# Side-chain replacements in a minibinder against a Pseudomonas flavin reductase-like protein

The target was a Pseudomonas protein containing a flavin reductase-like domain, and the sequence used may represent only that domain. Its site combined a partly aromatic patch of strands with nearby helices and loops rich in arginine.

Target sequence: MFDFIQTEAVPRQDYHDGMARLAAGVCIITTRVNGHPEGMTATSVCSVSDAPPTLLVCLNQRSSTFQACLESEILSVNVLGPHATELSEIFAKPRSTVEKFSFGQWHTGTTGSPLLTDALVIFDCRIVATHRVHSHGVLFCEPVSVQIGSAHEGLGYFNRRFIRMAAH

Starting binder, 63 residues: MEITERTKRLYIILAILEAAMQELQELYDEDEKNDPFDGDNEEIVIAFNELKMAERKVYKALQ

Co-folded model of the target and the binder:
Amino acid sequence: MFDFIQTEAVPRQDYHDGMARLAAGVCIITTRVNGHPEGMTATSVCSVSDAPPTLLVCLNQRSSTFQACLESEILSVNVLGPHATELSEIFAKPRSTVEKFSFGQWHTGTTGSPLLTDALVIFDCRIVATHRVHSHGVLFCEPVSVQIGSAHEGLGYFNRRFIRMAAH
Amino acid sequence: MEITERTKRLYIILAILEAAMQELQELYDEDEKNDPFDGDNEEIVIAFNELKMAERKVYKALQ
Repeated sequence: MFDFIQTEAVPRQDYHDGMARLAAGVCIITTRVNGHPEGMTATSVCSVSDAPPTLLVCLNQRSSTFQACLESEILSVNVLGPHATELSEIFAKPRSTVEKFSFGQWHTGTTGSPLLTDALVIFDCRIVATHRVHSHGVLFCEPVSVQIGSAHEGLGYFNRRFIRMAAH
Repeated sequence: MEITERTKRLYIILAILEAAMQELQELYDEDEKNDPFDGDNEEIVIAFNELKMAERKVYKALQ
């Protein structure tokens, strides 16, 4: 249970404008329930601990992916490479799962989640805790495997635009 | 192979859900200002996903 200090909220638009300035890596979060895949695009992924390895993902509680994750207790984080803008956009749109998963190449992970074959990095995870905060749920995840692809650049989102993220 | 009246009505419901989801897709696609991470059309995406979850439950009822 979280104890929140209630203060006057900042204007919603100011919050969105500020968050747009926080560059983030673009990911597709996937899961599977009774053979049916689900997935959505997200940037709300963060490392929590390395002992044991733990990450979190924040998803809107009303999304079908979040609800599927609650039932399946698994998810995969598919970190996108720089050429996956179209794939990212498809998984953010209101589309059927059949249509979404017809884009990209997918295979099944150890947990059962769909894994993106050409991902920059794949974290195949069990969900170990869930906390609901306002409109969103925070899913705490322990990877059972990590697969690192051959690409060295990522897809980012900054100032409401997709960007290529490269080390110099 | 026997199709009952209940089964026929569940298939009708599936068709209605699919049509509604298609309309939500078209409304979303018509808006040139959609932002995948910060969009005012979040309610359309949510409504679509809620219909998709309802569709899954109707499929379970057919089995």

The binder met the site with two helices and the loop between them. Each mutant was made from the best design so far, the incumbent, and compared with it. All structures and outcomes were computed, and none was measured.

## Mutant 1: L24I + I46K

Binder Leu24, in helix 1, had no steady contact with the target, while Ile46, in helix 2, rested against target Arg62. The pair was predicted to destabilize the complex and was discarded. No reliable binding mode emerged. A lysine beside Arg62 may have been repelled, although its effect was not separated from that of L24I.

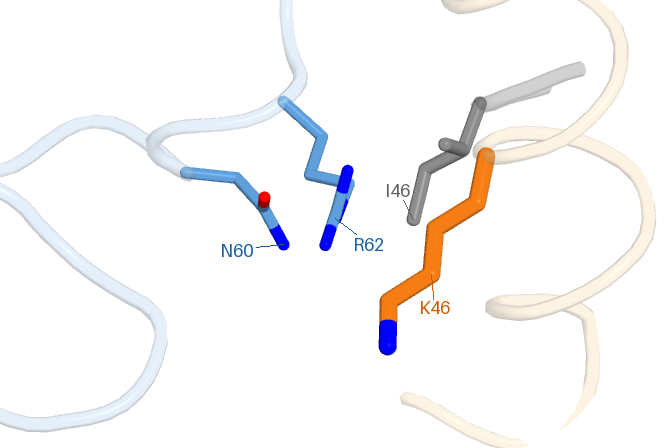
I46K near target Asn60 and Arg62, with the old side chain in gray, the new one in orange and target residues in blue. Throughout, dashed lines are the polar contacts of just the one model drawn; a bond that most other predictions lack is treated as absent in the text.

## Mutant 2: D38V + E50K

Asp38 in the binder loop hydrogen-bonded to target His16, and Glu50 in helix 2 formed a salt bridge with target Arg62. Predicted affinity decreased, and the starting design was retained. The mutant could not be placed with confidence. Losing both carboxylates and adding a positive charge probably suited this basic surface poorly.

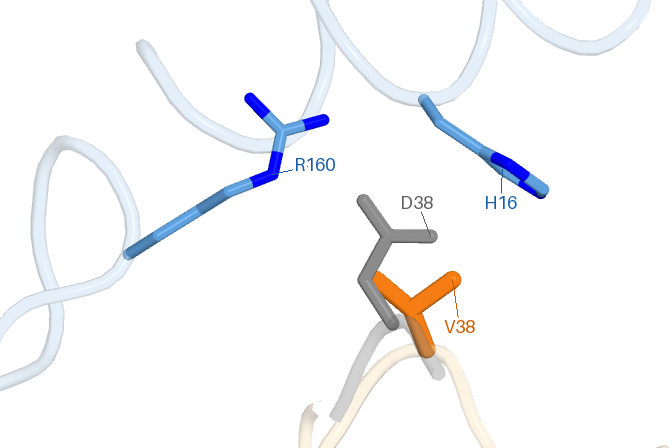
D38V with target His16 and Arg160.

## Mutant 3: F37T + F48W

Binder Phe37 reached from the loop to target Val26, Thr41, Ala42, Thr43, Tyr157 and Phe162. Phe48, in helix 2, lay against target Pro94 and Arg95. Replacing both was predicted to be damaging, and the incumbent stood. The pose became uncertain. Threonine may have covered too little of the strand patch, or tryptophan may have crowded the target loop.

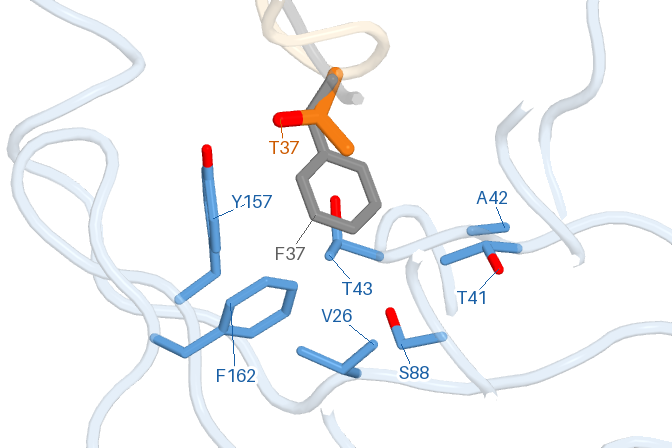
F37T with target Val26, Thr41, Ala42, Thr43, Ser88, Tyr157 and Phe162.

## Mutant 4: D29Y + D35M

Asp29 in binder helix 1 paired with target Arg95, while Asp35 in the binder loop hydrogen-bonded to target Tyr157 and paired with Arg160. These replacements lowered predicted affinity and were dropped. No dependable interface was obtained. Neither new side chain could form a salt bridge, but which loss mattered was unresolved.

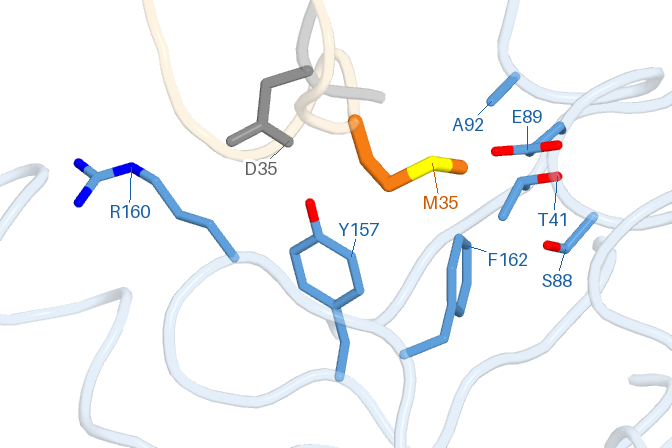
D35M with target Thr41, Ser88, Glu89, Ala92, Tyr157, Arg160 and Phe162.

## Mutant 5: F37D

Binder Phe37, the ring lying on the target's strand patch, was changed to aspartate on its own. This was predicted to destabilize the complex, and phenylalanine was kept. The single replacement sufficed to leave the pose undefined, probably because a short carboxylate gives up nonpolar contact and is costly to remove from water.

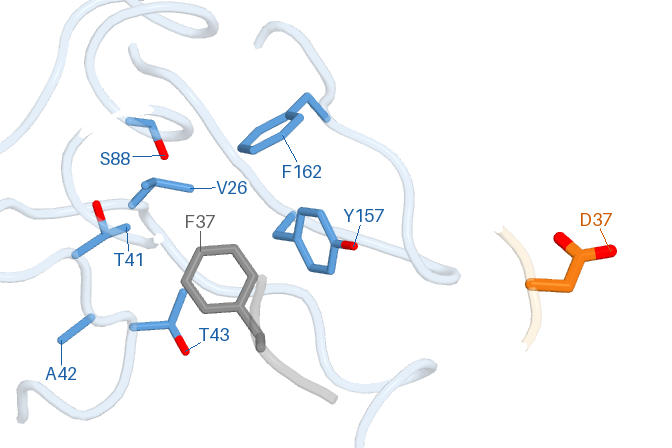
F37D laid onto the earlier design's pose, with target Val26, Thr41, Ala42, Thr43, Ser88, Tyr157 and Phe162.

## Mutant 6: F37N + F48I

Asparagine replaced binder Phe37 on the strand patch, and isoleucine replaced Phe48 beside target Pro94 and Arg95. Predicted affinity decreased sharply, leaving the incumbent in place. No convincing arrangement was found. A neutral amide seemed no substitute for the ring, although branched isoleucine, a less natural fit in a helix, may have contributed.

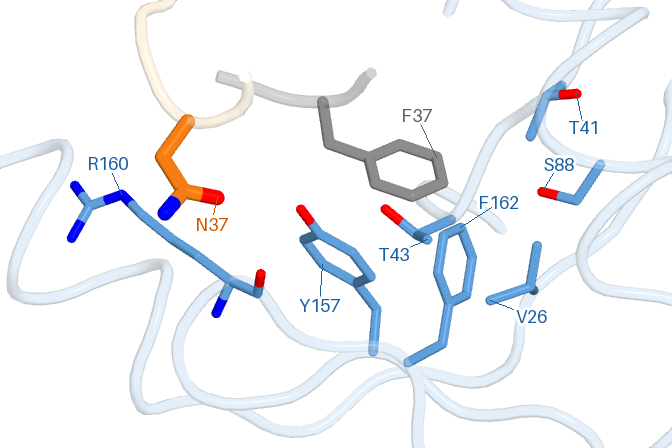
F37N laid onto the earlier design's pose, with target Val26, Thr41, Thr43, Ser88, Tyr157, Arg160 and Phe162.

## Mutant 7: F37E + F48H

The same binder rings, facing the strand patch and target Pro94 and Arg95, became glutamate and histidine, respectively. The combination was predicted to be damaging and was set aside. Its contacts could not be assigned. Glutamate reaches farther than aspartate but would still bring charge to a largely nonpolar surface.

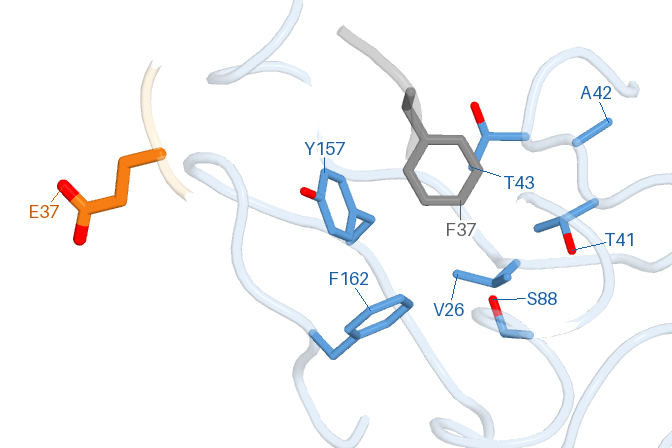
F37E laid onto the earlier design's pose, with target Val26, Thr41, Ala42, Thr43, Ser88, Tyr157 and Phe162.

## Mutant 8: D35Y

Binder Asp35, the partner of target Tyr157 and Arg160, became tyrosine. The replacement was predicted to be tolerated, without displacing the incumbent. Tyr35 gave up the hydrogen bond and salt bridge and lay against Arg160, where contact between ring and arginine may have compensated. This cast some suspicion on D29Y in mutant 4, although position 35 had held methionine there.

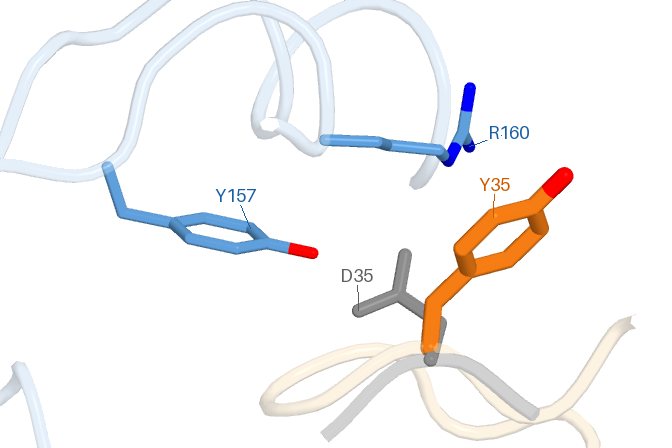
D35Y with target Tyr157 and Arg160.

## Mutant 9: E42M

Glu42 in binder helix 2 hydrogen-bonded to target Asn60. With methionine in its place, predicted affinity was essentially unchanged, and glutamate stayed. Met42 found no lasting partner, suggesting that the original bond contributed little, as is common for polar contacts that compete with water.

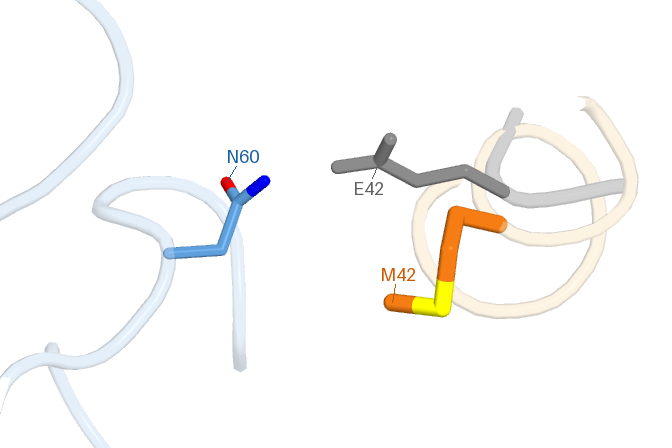
E42M with target Asn60.

## Mutant 10: F37M + F48M

Methionine replaced both binder Phe37, on the strand patch, and Phe48, against target Pro94 and Arg95. The mutant was predicted to destabilize the complex severely and was rejected. It adopted no trustworthy pose. Hydrophobicity alone appeared insufficient at one or both positions, perhaps because a flexible chain lacks the flat, rigid face of a ring.

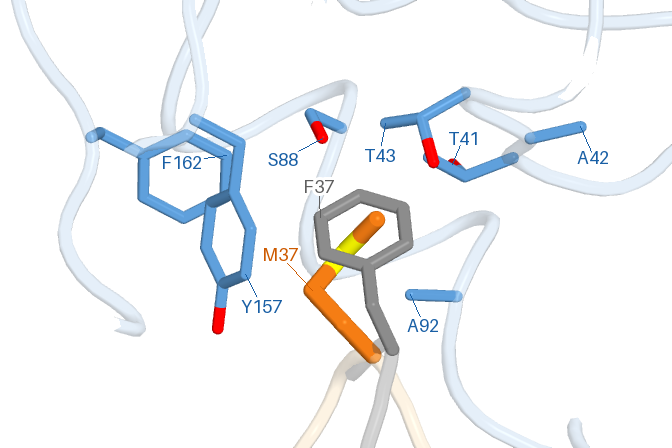
F37M with target Thr41, Ala42, Thr43, Ser88, Ala92, Tyr157 and Phe162.

## Mutant 11: F37Y + F48H

Binder Phe37 became tyrosine at the strand patch, and Phe48 became histidine beside target Pro94 and Arg95. A decrease in affinity was predicted, so the starting design remained the incumbent. Although both positions were still aromatic, the binding mode was uncertain. The patch may have had no room for a hydroxyl, but this pair alone could not exclude an effect of histidine.

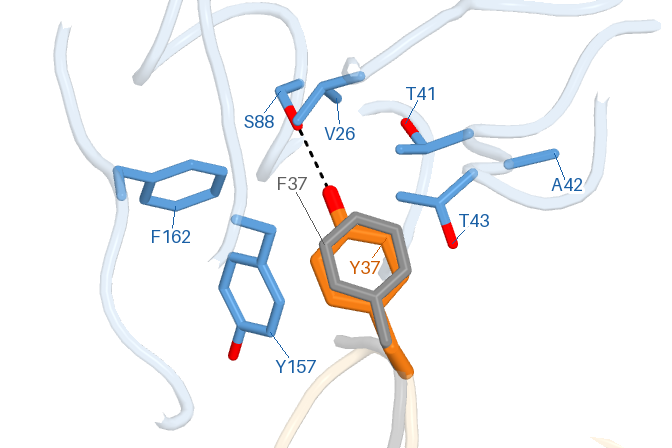
F37Y with target Val26, Thr41, Ala42, Thr43, Ser88, Tyr157 and Phe162.

## Mutant 12: I46A

Binder Ile46, which leaned on target Arg62, was shortened to alanine. The replacement was predicted to be advantageous, and this mutant became the incumbent. Ala46 still touched Arg62. Elsewhere, binder Glu42 gained a salt bridge with target Arg12, binder Asn49 met target Ser63, and binder Pro36 exchanged target Phe162 for Ala92. A small, helix-favoring residue may have let helix 2 settle more comfortably against the site.

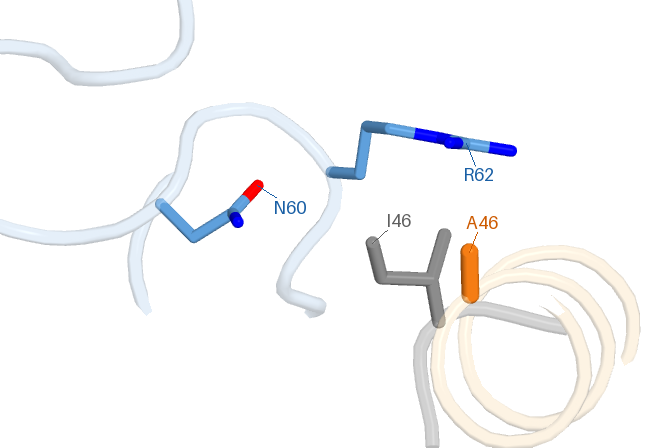
I46A with target Asn60 and Arg62.

## Mutant 13: N49D + K52V

In helix 2 of the new incumbent, Asn49 touched target Ser63 and hydrogen-bonded to Ser64. Binder Lys52 paired with target Glu38 and hydrogen-bonded to Thr97, while lying close to target Lys100. Predicted affinity increased, and both replacements were carried forward.

Asp49 lay against target Ser63 and Ser64, and Val52 against Ser64. Binder Arg56 gained a salt bridge with target Glu71, while binder Glu50 lost its bridge to Arg62. Relief of repulsion near Lys100 and a more negative binder could explain the gain, but neither replacement was tested alone.

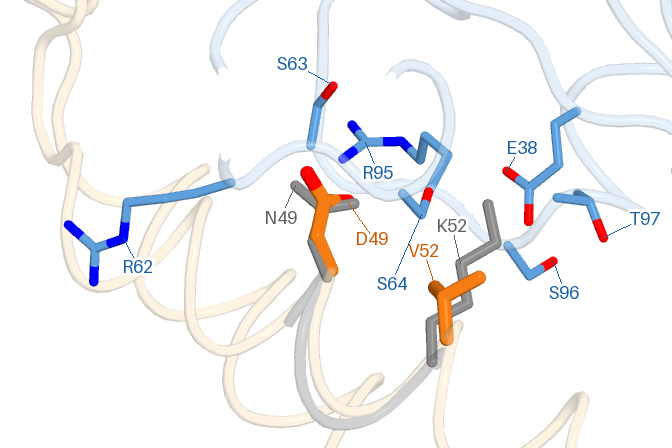
N49D + K52V with target Glu38, Arg62, Ser63, Ser64, Arg95, Ser96 and Thr97.

## Mutant 14: F48H

Binder Phe48, against target Pro94 and Arg95, was changed to histidine alone. The complex was predicted to be about as stable as before, and the incumbent was kept. His48 preserved both contacts, binder Gln25 reached target Pro94, and binder Asp49 gained a hydrogen bond to the backbone of target Ser64. This tolerance pointed to position 37 as the likely cause of the losses in mutants 7 and 11, though those had a different background.

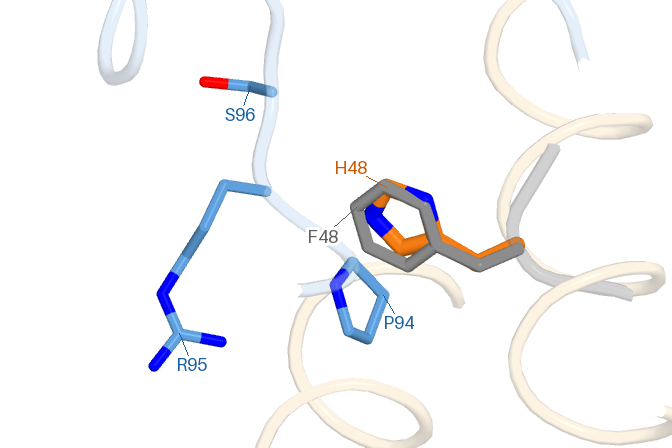
F48H with target Pro94, Arg95 and Ser96.

## Mutant 15: Q25S + D35Y

Gln25 in binder helix 1 rested on target Arg95, and binder Asp35 still bonded to target Tyr157 and Arg160. Together the replacements were predicted to stabilize the complex, and both entered the incumbent.

Ser25 hydrogen-bonded to target Arg95 and the backbone of Pro94, while Tyr35 lay against Arg160. Binder Pro36 moved from target Ala92 to Tyr157, and binder Phe37 lost touch with target Phe162. Because D35Y had been neutral earlier, the short serine's new bonds were a plausible source of the gain, but Q25S was never isolated.

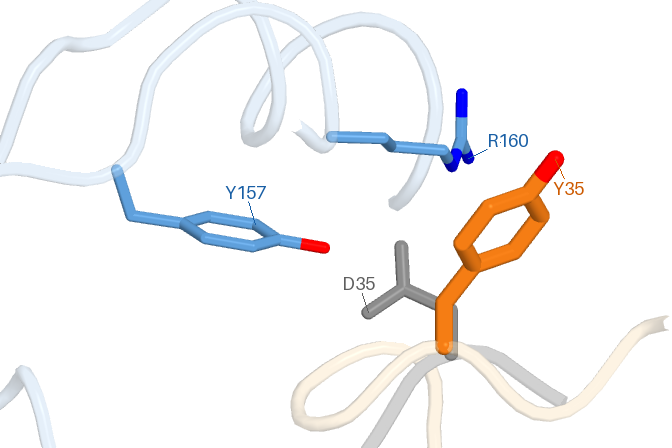
D35Y with target Tyr157 and Arg160.

## Mutant 16: F48H

Histidine again replaced binder Phe48 beside target Pro94 and Arg95, now with Ser25 and Tyr35 present. It was predicted to be tolerated but was not adopted. His48 held the same partners, although binder Met21 lost contact with target Ser96 and binder Ser25 lost its bond to Arg95. Either flat ring seemed adequate for this loop.

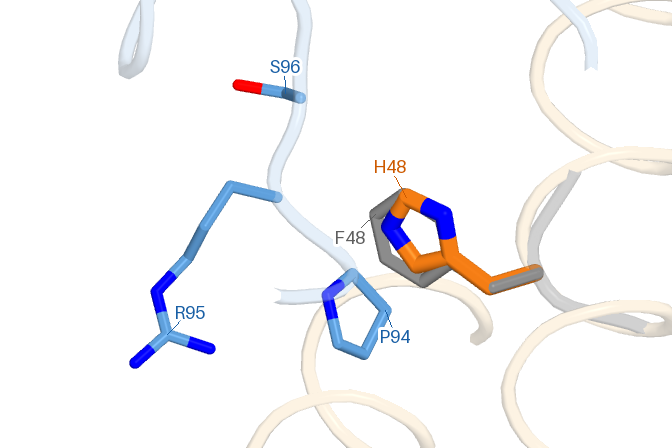
F48H with target Pro94, Arg95 and Ser96.

## Mutant 17: D49L

Binder Asp49 sat against target Ser63 and Ser64 and hydrogen-bonded to the Ser64 backbone. Leucine was predicted to be highly damaging, and aspartate was retained. The binder no longer had a well-defined position. Unlike aspartate or asparagine, leucine has no side-chain hydrogen-bond acceptor, and its bulk may have shielded polar target groups without satisfying them.

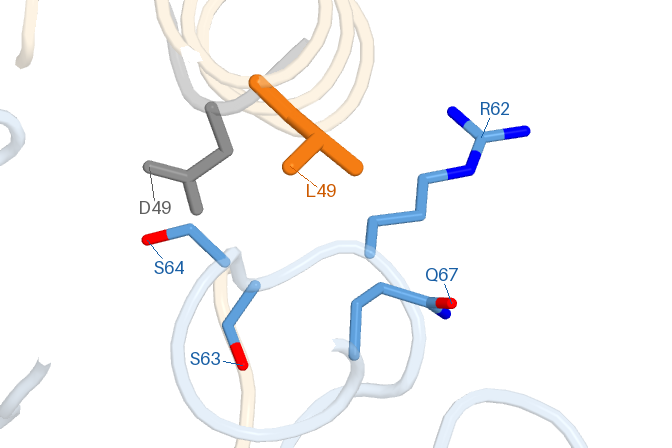
D49L with target Arg62, Ser63, Ser64 and Gln67.

## Mutant 18: K60Q

Lys60, near the end of binder helix 2, only grazed target Asn34. Glutamine left predicted affinity about the same, and the incumbent stood. Gln60 made equally marginal contact, so the position probably lay too far toward the rim for its charge to matter.

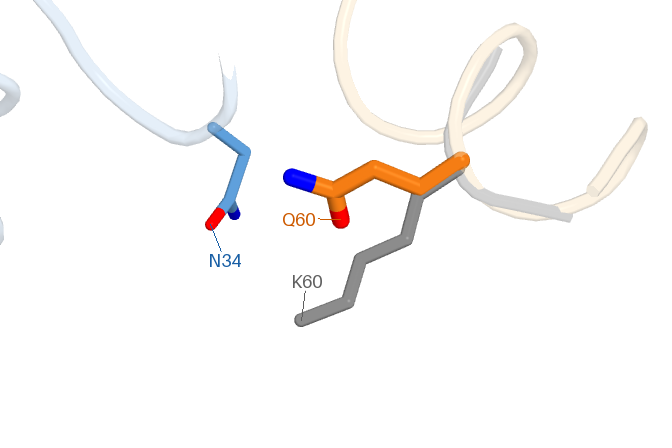
K60Q with target Asn34.

## The final design: Q25S + D35Y + I46A + N49D + K52V

Mutant 15 was the best design overall. Its predicted binding was far better than that of the starting design, and its interface was modelled with confidence.

Final sequence: MEITERTKRLYIILAILEAAMQELSELYDEDEKNYPFDGDNEEIVAAFDELVMAERKVYKALQ

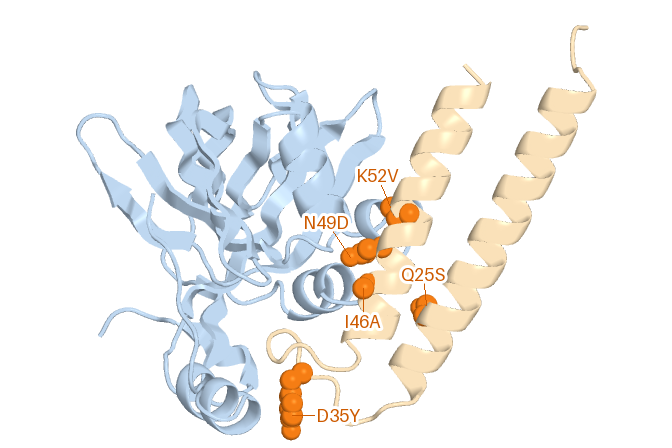
The whole final complex, with the target in pale blue, the binder in pale orange and side chains that differ from the start as orange spheres.

## What the predictions favored

The predictions favored phenylalanine at binder position 37, over target Thr41, Ala42, Thr43 and Tyr157, and a compact hydrogen-bond acceptor such as aspartate at 49, beside target Ser64. Alanine was preferred to isoleucine at 46, and either phenylalanine or histidine served at 48. Serine at 25 and valine at 52 were favored, each as part of a pair. Positions 35, 42 and 60 accepted the single replacements tried.

Around these contacts, the final model matched charges: binder Asp29, Asp38, Glu42 and Glu43 paired with target Arg95, Arg160, Arg12 and Arg62, respectively, and binder Arg56 with target Glu38 and Glu71.

The predictions argued most clearly against aspartate at 37 and leucine at 49, and every mutant lacking Phe37 lost predicted affinity. On the weaker evidence of paired replacements, they also discouraged placing lysine near target Arg62 or removing the binder's carboxylates at 29 and 38.